A histidine at the end of a strand, with a second histidine and a methionine-rich stretch close by, marks the binding site on PTS glucose transporter subunit IIA from Erysipelotrichaceae. The binder is a helical miniprotein of 64 residues that meets this site with its first and third helices. Nothing here has been tested at the bench: the structures and all effects on binding are computed.

The target sequence is: MLNLFKKEIQICSPVAGRTQNIESVNDPMFSQKMMGDGIAISPSEGKFYAVESGVLSAFFPTMHAYGITCDNGVEILVHLGIDTVNANGNGFTSTKKQGDRIEKGDLIITVDLDNLKQTYDMTTMVVITNLNNKTIIKKNIDQNVTHSDTILTLK

The starting design, which is the initial running best, is: QSRAAKALILLFIAELIKNEFKKTGNFEEALEKFADRLDEVEKNDPELYEKLMEILEKLKKAYQ

Modelled complex:
């Protein structure tokens, strides 16, 4: 059967860097997909962007993670680094607030990447926390990307 | 609250307990330290609590 009404959804990288399988992350909470399936990025820059359009439905004061409820109903968590909750917001800045409307490619968080890397593994995880009856059909693994590049395709 | 906001709350509490376990090597003591937070989640959102406890059990096994 042709599924002509089912639209592919493209999720962009939140950050410039190099993609890797989420299973390779040095944290079993992510590598064992306890939070969901997804992809990881080793960041080369400190600007983190909206991976899809929607509402910034989760944004804690520590700024180490943000969640998007996408217009298509998919829910996505972007987690900046490993154990970075322990930075307690130090080295993170943002002009966004929980509840904000955001568009794909909007800047969400800026981090002092060079400083944070002195203490933390800054590998970033993009996790689909609600697939909304979709399936991840492609992961763009082992590629150099910018925030405009697709890293996951859902259908 | 959205599922994304609930996932972030779940992540935050799981991270706190994971970090305490890594310091002490005792998962039950780590749970006990955060018992009030766990009780609050159970009271306010039993479904989220069940998901949280599932993740904590998986974390316990992953660090064995």
């Amino acid at each position: 059967m042709l599924n002509l009404f089912k639209k592919e959804i493209q999720i962009c990288s939140p950050v410039a860097g190099r993609t890797q399988n989420i299973e390779s992350v040095n944290d079993p909470m992510f590598s064992q997909k306890m939070m969901g399936d997804g992809i990881a990025i080793s960041p080369s820059e400190g600007k983190f962007y909206a991976v899809e359009s929607g509402v910034l439905s989760a944004f804690f004061p520590t700024m180490h993670a943000y969640g998007i409820t996408c217009d298509n109903g998919v829910e996505i968590l972007v987690h900046l680094g490993i154990d970075t909750v322990n930075a307690n917001g130090n080295g993170f800045t943002s002009t966004k607030k929980q509840g904000d409307r955001i568009e794909k490619g909007d800047l969400i968080i800026t981090v002092d990447l060079d400083n944070l890397k002195q203490t933390y593994d800054m590998t970033t995880m993009v996790v689909i926390t609600n697939l909304n009856n979709k399936t991840i059909i492609k992961k763009n693994i082992d590629q150099n990307v910018t925030h405009s590049d697709t890293i996951l395709t859902l259908k | 609250q959205s599922r994304a906001a609930k996932a972030l709350i779940l992540l935050f509490i799981a991270e706190l307990i994971k970090n305490e376990f890594k310091k002490t090597g005792n998962f039950e003591e780590a749970l006990e330290k955060f018992a009030d937070r766990l009780d609050e989640v159970e009271k306010n959102d039993p479904e989220l609590y069940e998901k949280l406890m599932e993740i904590l059990e998986k974390l316990k096994k992953a660090y064995q």

The variant combining Ala4 to Met and Glu15 to Asp is predicted to be a worse binder than the running best. Both positions lie in helix 1. Met4 keeps alanine's backbone hydrogen bond to the target's Glu75 and adds packing against Ala58, Gly67, Glu75 and Ile76. Asp15, one carbon shorter than glutamate, loses the hydrogen bonds to the target's His64 and His79, which may outweigh the added packing.

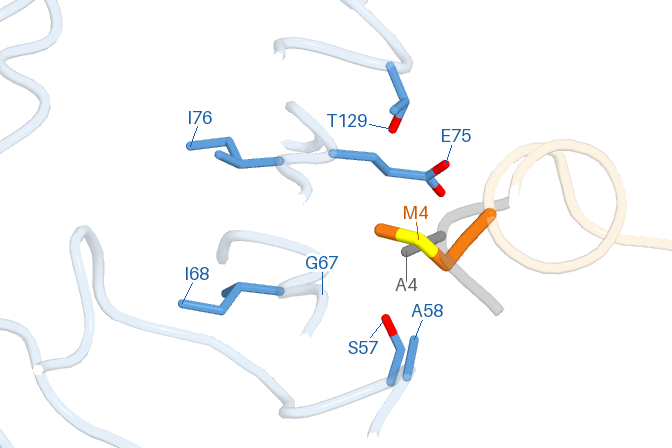
Ala4 to Met near the target's Ala58, Gly67, Glu75 and Ile76, with the old side chain in gray, the new one in orange and target residues in blue. Throughout, dashed lines are the polar contacts of just the one model drawn; only those that persist from model to model count as bonds in the text.

With Ala4 to Met and Asn19 to Ile, the binder is expected to perform better than the running best. Met4 lies across the target's strands at Ser57, Ala58, Gly67 and Glu75. Further along helix 1, Ile19 exchanges asparagine's hydrogen bond to the target's Asn86 for packing against Asp83 and Asn86. Both may help by burying more surface, though neither can be credited alone. The pair is carried forward.

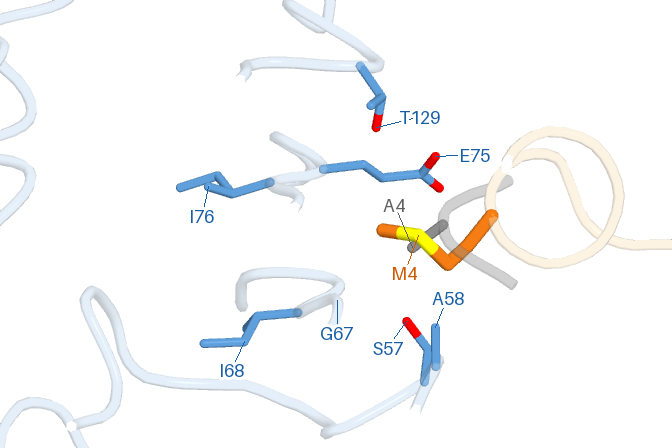
Ala4 to Met beside the target's Ser57, Ala58, Gly67 and Glu75.

Applied to the running best, Leu11 to His disfavors predicted binding. In the middle of helix 1, leucine touches the target's Met29, Met35, Leu77 and His79, of which histidine retains only Met35. The binder's Glu15 also ends up near the like charge of the target's Asp83. A polar ring seems ill suited to this largely hydrophobic hollow.

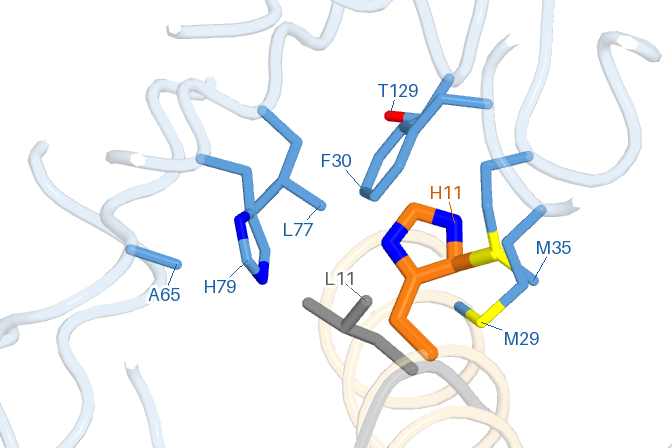
Leu11 to His among the target's Met29, Met35, Leu77 and His79.

What Leu59 to Gln produces is weaker computed binding. Leucine, in helix 3, rests on the target's Met29 and Met34, whereas glutamine only grazes Asp27, Pro28 and Met29. The flexible amide appears to give up that packing without finding a firm polar partner in return.

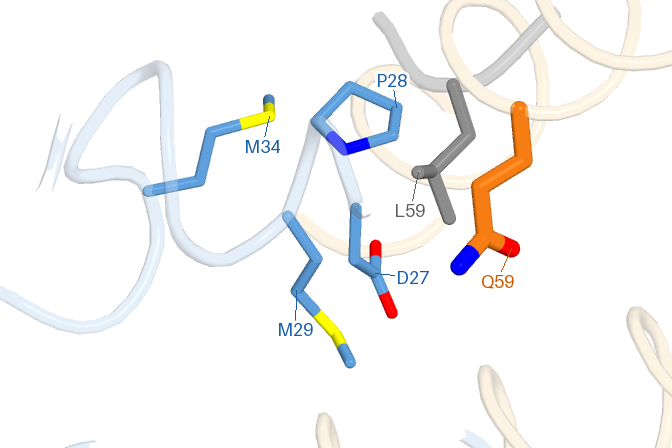
Leu59 to Gln near the target's Asp27, Pro28, Met29 and Met34.

According to the prediction, Glu15 to Leu with Ile19 to Lys makes the binder far worse at holding the target. Leu15 still touches the target's Met29 but cannot hydrogen-bond to His64 or His79, and Lys19 keeps Asn86 while losing Asp83. The two effects cannot be separated, although the lost bonds to the histidines are again a likely cost.

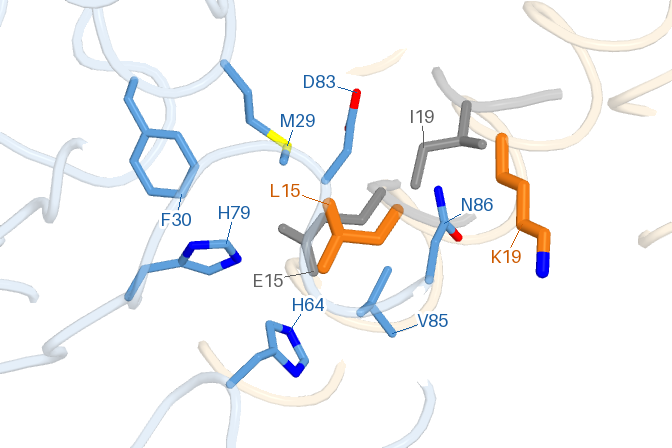
Glu15 to Leu and Ile19 to Lys near the target's Met29, His64, His79, Asp83 and Asn86.

The variant carrying Leu11 to Phe and Leu59 to Ala is modelled as a much poorer binder than the running best. Phe11 keeps leucine's partners and also reaches the target's Phe30 and Phe60, but the binder's Glu15 stops packing on the target's His79. Ala59 leaves Met29 and scarcely reaches Met34. Crowding at position 11, a gap at position 59, or both could be responsible.

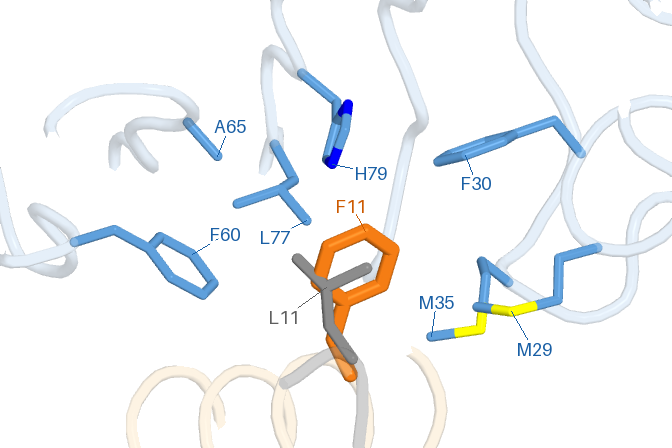
Leu11 to Phe among the target's Met29, Phe30, Met35, Phe60, Leu77 and His79.

With Lys18 to Ala and Tyr63 to Leu, predicted performance is on a par with the running best. Ala18, in helix 1, forfeits lysine's salt bridges to the target's Asp27 and Asp83, while Leu63, at the end of helix 3, rests on Pro28 as tyrosine does. The salt bridges may be worth little here, as is common near solvent, or the leucine may compensate. Neither substitution is kept.

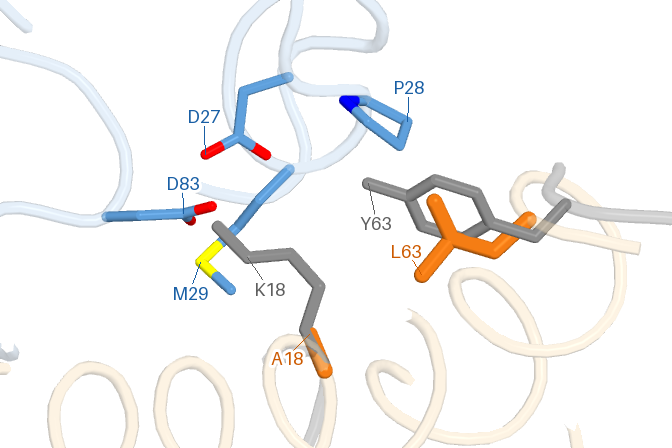
Lys18 to Ala and Tyr63 to Leu near the target's Asp27, Pro28 and Asp83.

Introduced into the running best, Leu59 to His favors binding in the model. Histidine gives up leucine's contact with the target's Met34, but packs on Pro28 and Met29 and forms a hydrogen bond to Asp27. Its rigid, polar ring seems to provide both the packing and the polar pairing that glutamine does not secure. His59 joins Met4 and Ile19 in the running best.

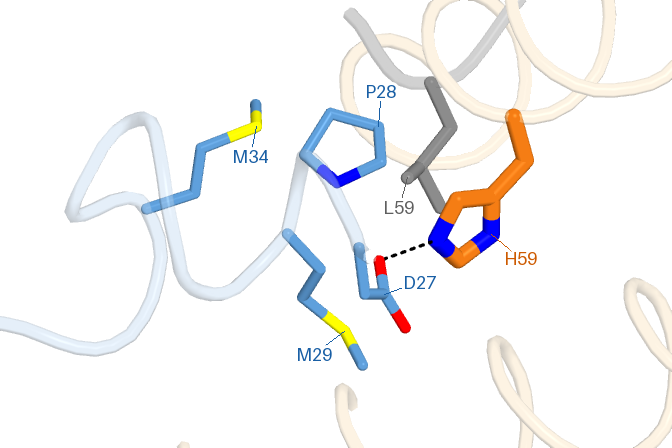
Leu59 to His near the target's Asp27, Pro28, Met29 and Met34.

Leu10 to Ile leaves predicted binding essentially unaltered. Leucine packs from helix 1 onto the target's Met35, while isoleucine only brushes Met29 and Met35. Close packing at this position therefore seems to contribute little, and leucine stays.

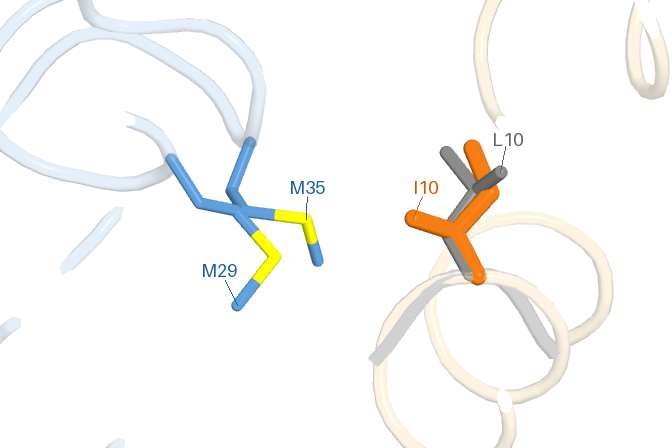
Leu10 to Ile beside the target's Met29 and Met35.

By the model's account, Lys58 to Arg makes the binder no better or worse at holding the target. From helix 3, both side chains lie against the target's Pro28 and Met34 and hydrogen-bond to Gln32. Either long, basic residue apparently serves, and lysine is retained.

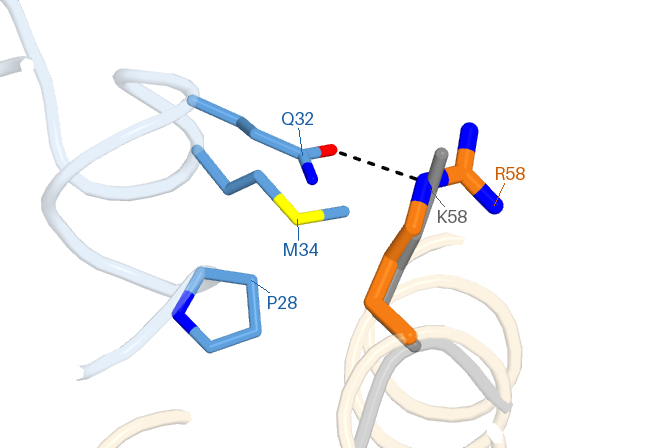
Lys58 to Arg beside the target's Pro28, Gln32 and Met34.

The Leu11 to Val variant is computed to be about as good a binder as the running best. Leucine now contacts the target's Phe30, Phe60 and His79, and valine settles instead against Met29, Met35 and Phe60. Set beside the histidine result, this suggests that nonpolar character matters more here than an exact shape. Leucine remains.

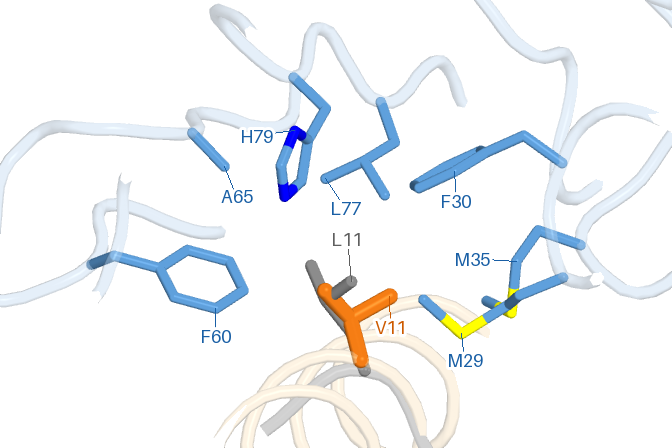
Leu11 to Val among the target's Met29, Phe30, Met35, Phe60 and His79.

The Lys18 to His form is predicted to perform far worse than the running best. Histidine loses the salt bridges to the target's Asp27 and Asp83, and the binder's Ile19 also slips off Asp83. Since alanine lacks those bridges too and is tolerated alongside Leu63, their loss is an incomplete explanation. The ring may fit poorly, or lysine may matter more now that His59 is present.

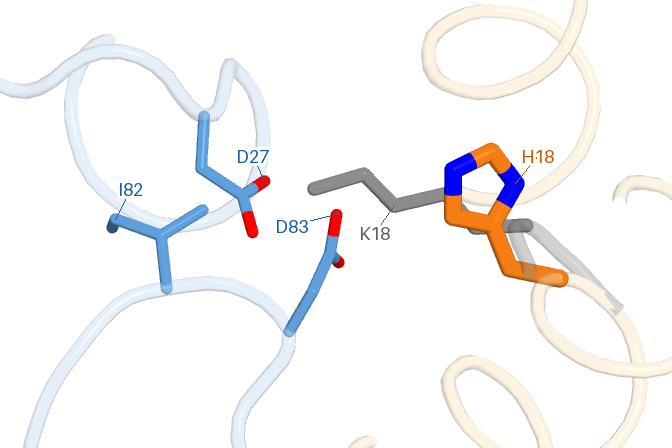
Lys18 to His near the target's Asp27, Ile82 and Asp83.

In the running best, Phe12 to Thr is computed to be roughly binding-neutral. Phenylalanine packs from helix 1 on the target's Phe60. Threonine keeps that partner and also touches and hydrogen-bonds to His64, which may offset its smaller nonpolar surface. The substitution is not adopted.

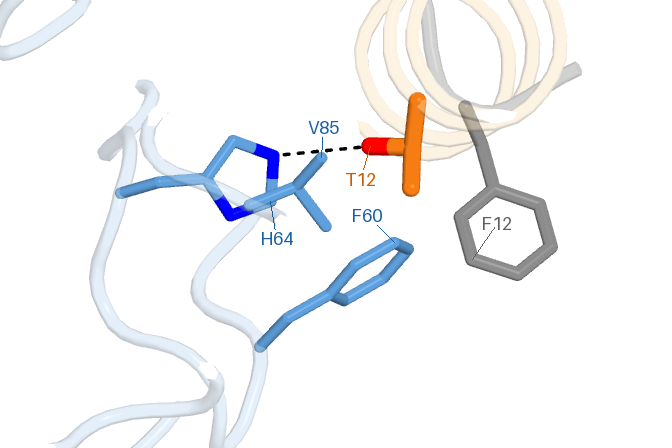
Phe12 to Thr near the target's Phe60, His64 and Val85.

What Ile9 to Ala and Ile55 to Val produce together is much weaker predicted binding. Position 9, in helix 1, has no lasting contact with the target in either form. In helix 3, Val55 keeps the target's Met29 but loses Met34, and the binder's Lys51 loses its hydrogen bond to the Met34 backbone. A looser hold on that loop is one possible cause, and poorer packing within the binder without Ile9 is another.

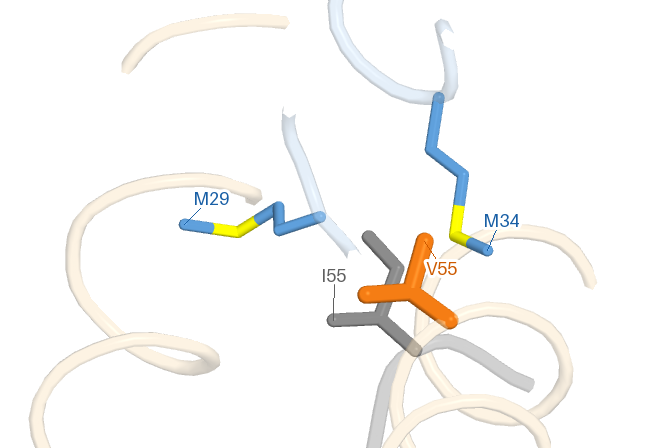
Ile55 to Val beside the target's Met29 and Met34.

According to the prediction, Glu15 to Arg leaves the binder far less able to hold the target. Glutamate accepts hydrogen bonds from the target's His64 and His79, but the arginine variant cannot be placed with confidence, so its contacts are unknown. A longer, positively charged donor is presumably a poor replacement, consistent with the earlier variants bearing aspartate or leucine here.

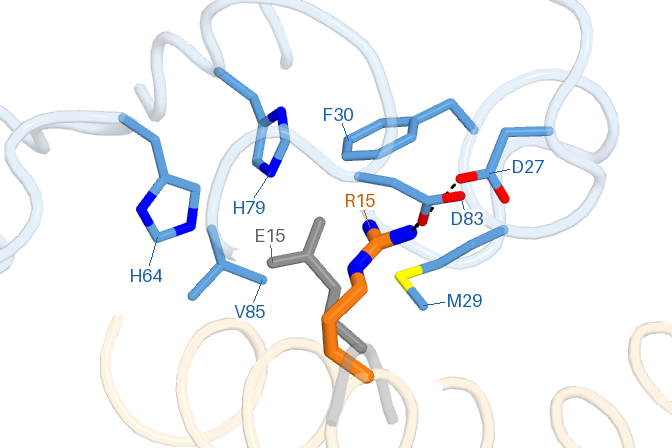
Glu15 to Arg near the target's His64, His79 and Asp83.

The Ala7 to Val variant is expected to bind about as well as the running best. Valine, in helix 1, keeps alanine's contact with the target's Thr129 and adds Leu77. There seems to be room for a slightly larger side chain but little reward for it, and alanine stays.

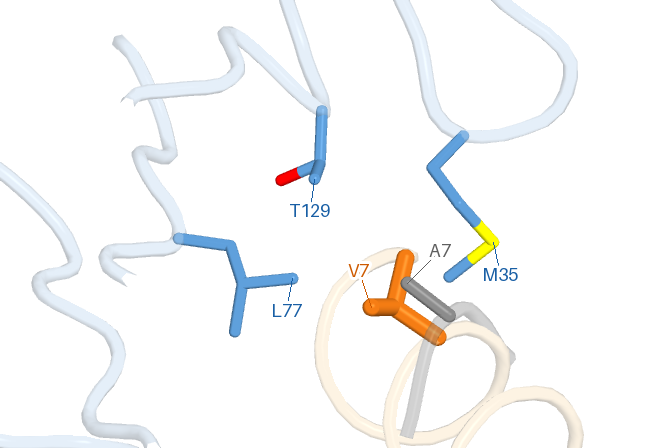
Ala7 to Val beside the target's Met35, Leu77 and Thr129.

With Tyr63 to Trp, the modelled binder performs far worse than the running best. Tyrosine now packs on the target's Pro28 and hydrogen-bonds to the backbone of Asn26, whereas tryptophan makes no stable contact. Because the earlier leucine keeps Pro28 in a neutral variant, the likelier problem is that the bulky indole cannot settle against the proline.

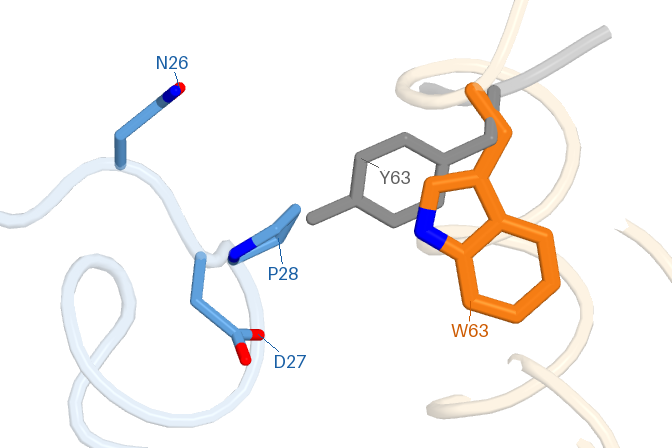
Tyr63 to Trp near the target's Asn26, Asp27 and Pro28.

Applied to the running best, Met4 to Phe strongly disfavors predicted binding. Phenylalanine keeps methionine's contacts with the target's Ala58, Gly67, Glu75 and Ile76, including the backbone hydrogen bond, and adds Ser57. These contacts do not explain the result, although a rigid ring may adapt to the strand surface less easily than a flexible chain.

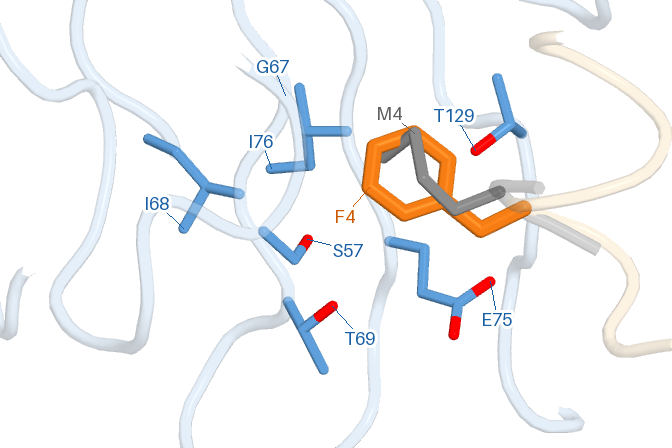
Met4 to Phe near the target's Ser57, Gly67, Glu75 and Ile76.

The best design overall carries Ala4 to Met, Asn19 to Ile and Leu59 to His. It is predicted to bind better than the starting design, and its interface is modelled with confidence.

Its sequence is: QSRMAKALILLFIAELIKIEFKKTGNFEEALEKFADRLDEVEKNDPELYEKLMEILEKHKKAYQ

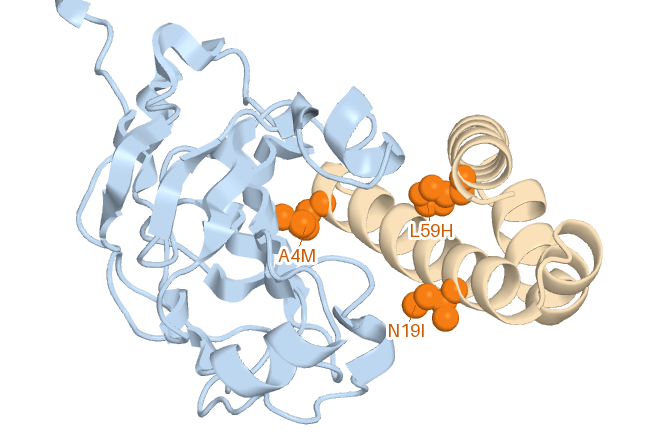
The whole final complex, with the target in pale blue, the binder in pale orange and the side chains that differ from the start as orange spheres.

Along helix 1, the predictions favor a glutamate at position 15 that reaches the target's His64 and His79, since every variant replacing it fares worse. Beside it, position 11 suits an aliphatic residue, leucine or valine, in the hydrophobic hollow. Methionine at position 4, on the target's strands, and isoleucine at position 19, against Asp83 and Asn86, are favored as a pair. Lysine at position 18 complements the target's Asp27 and Asp83, though the value of its salt bridges is uncertain.

Along helix 3, the predictions favor close coverage of the target from Asn26 to Met34. Histidine at position 59 combines packing with a hydrogen bond to Asp27, isoleucine at position 55 spans Met29 and Met34, and tyrosine at position 63, or perhaps leucine, rests on Pro28. Binder positions 7, 10, 12 and 58 tolerate the alternatives tried.

The predictions disfavor phenylalanine at binder position 4, histidine at 11 or 18, arginine at 15, glutamine at 59 and tryptophan at 63. Shortening the side chains at 15, 55 or 59 is also suspect, on the evidence of paired substitutions only. This target appears to reward side chains whose length and polarity match their partners, more than it rewards added bulk.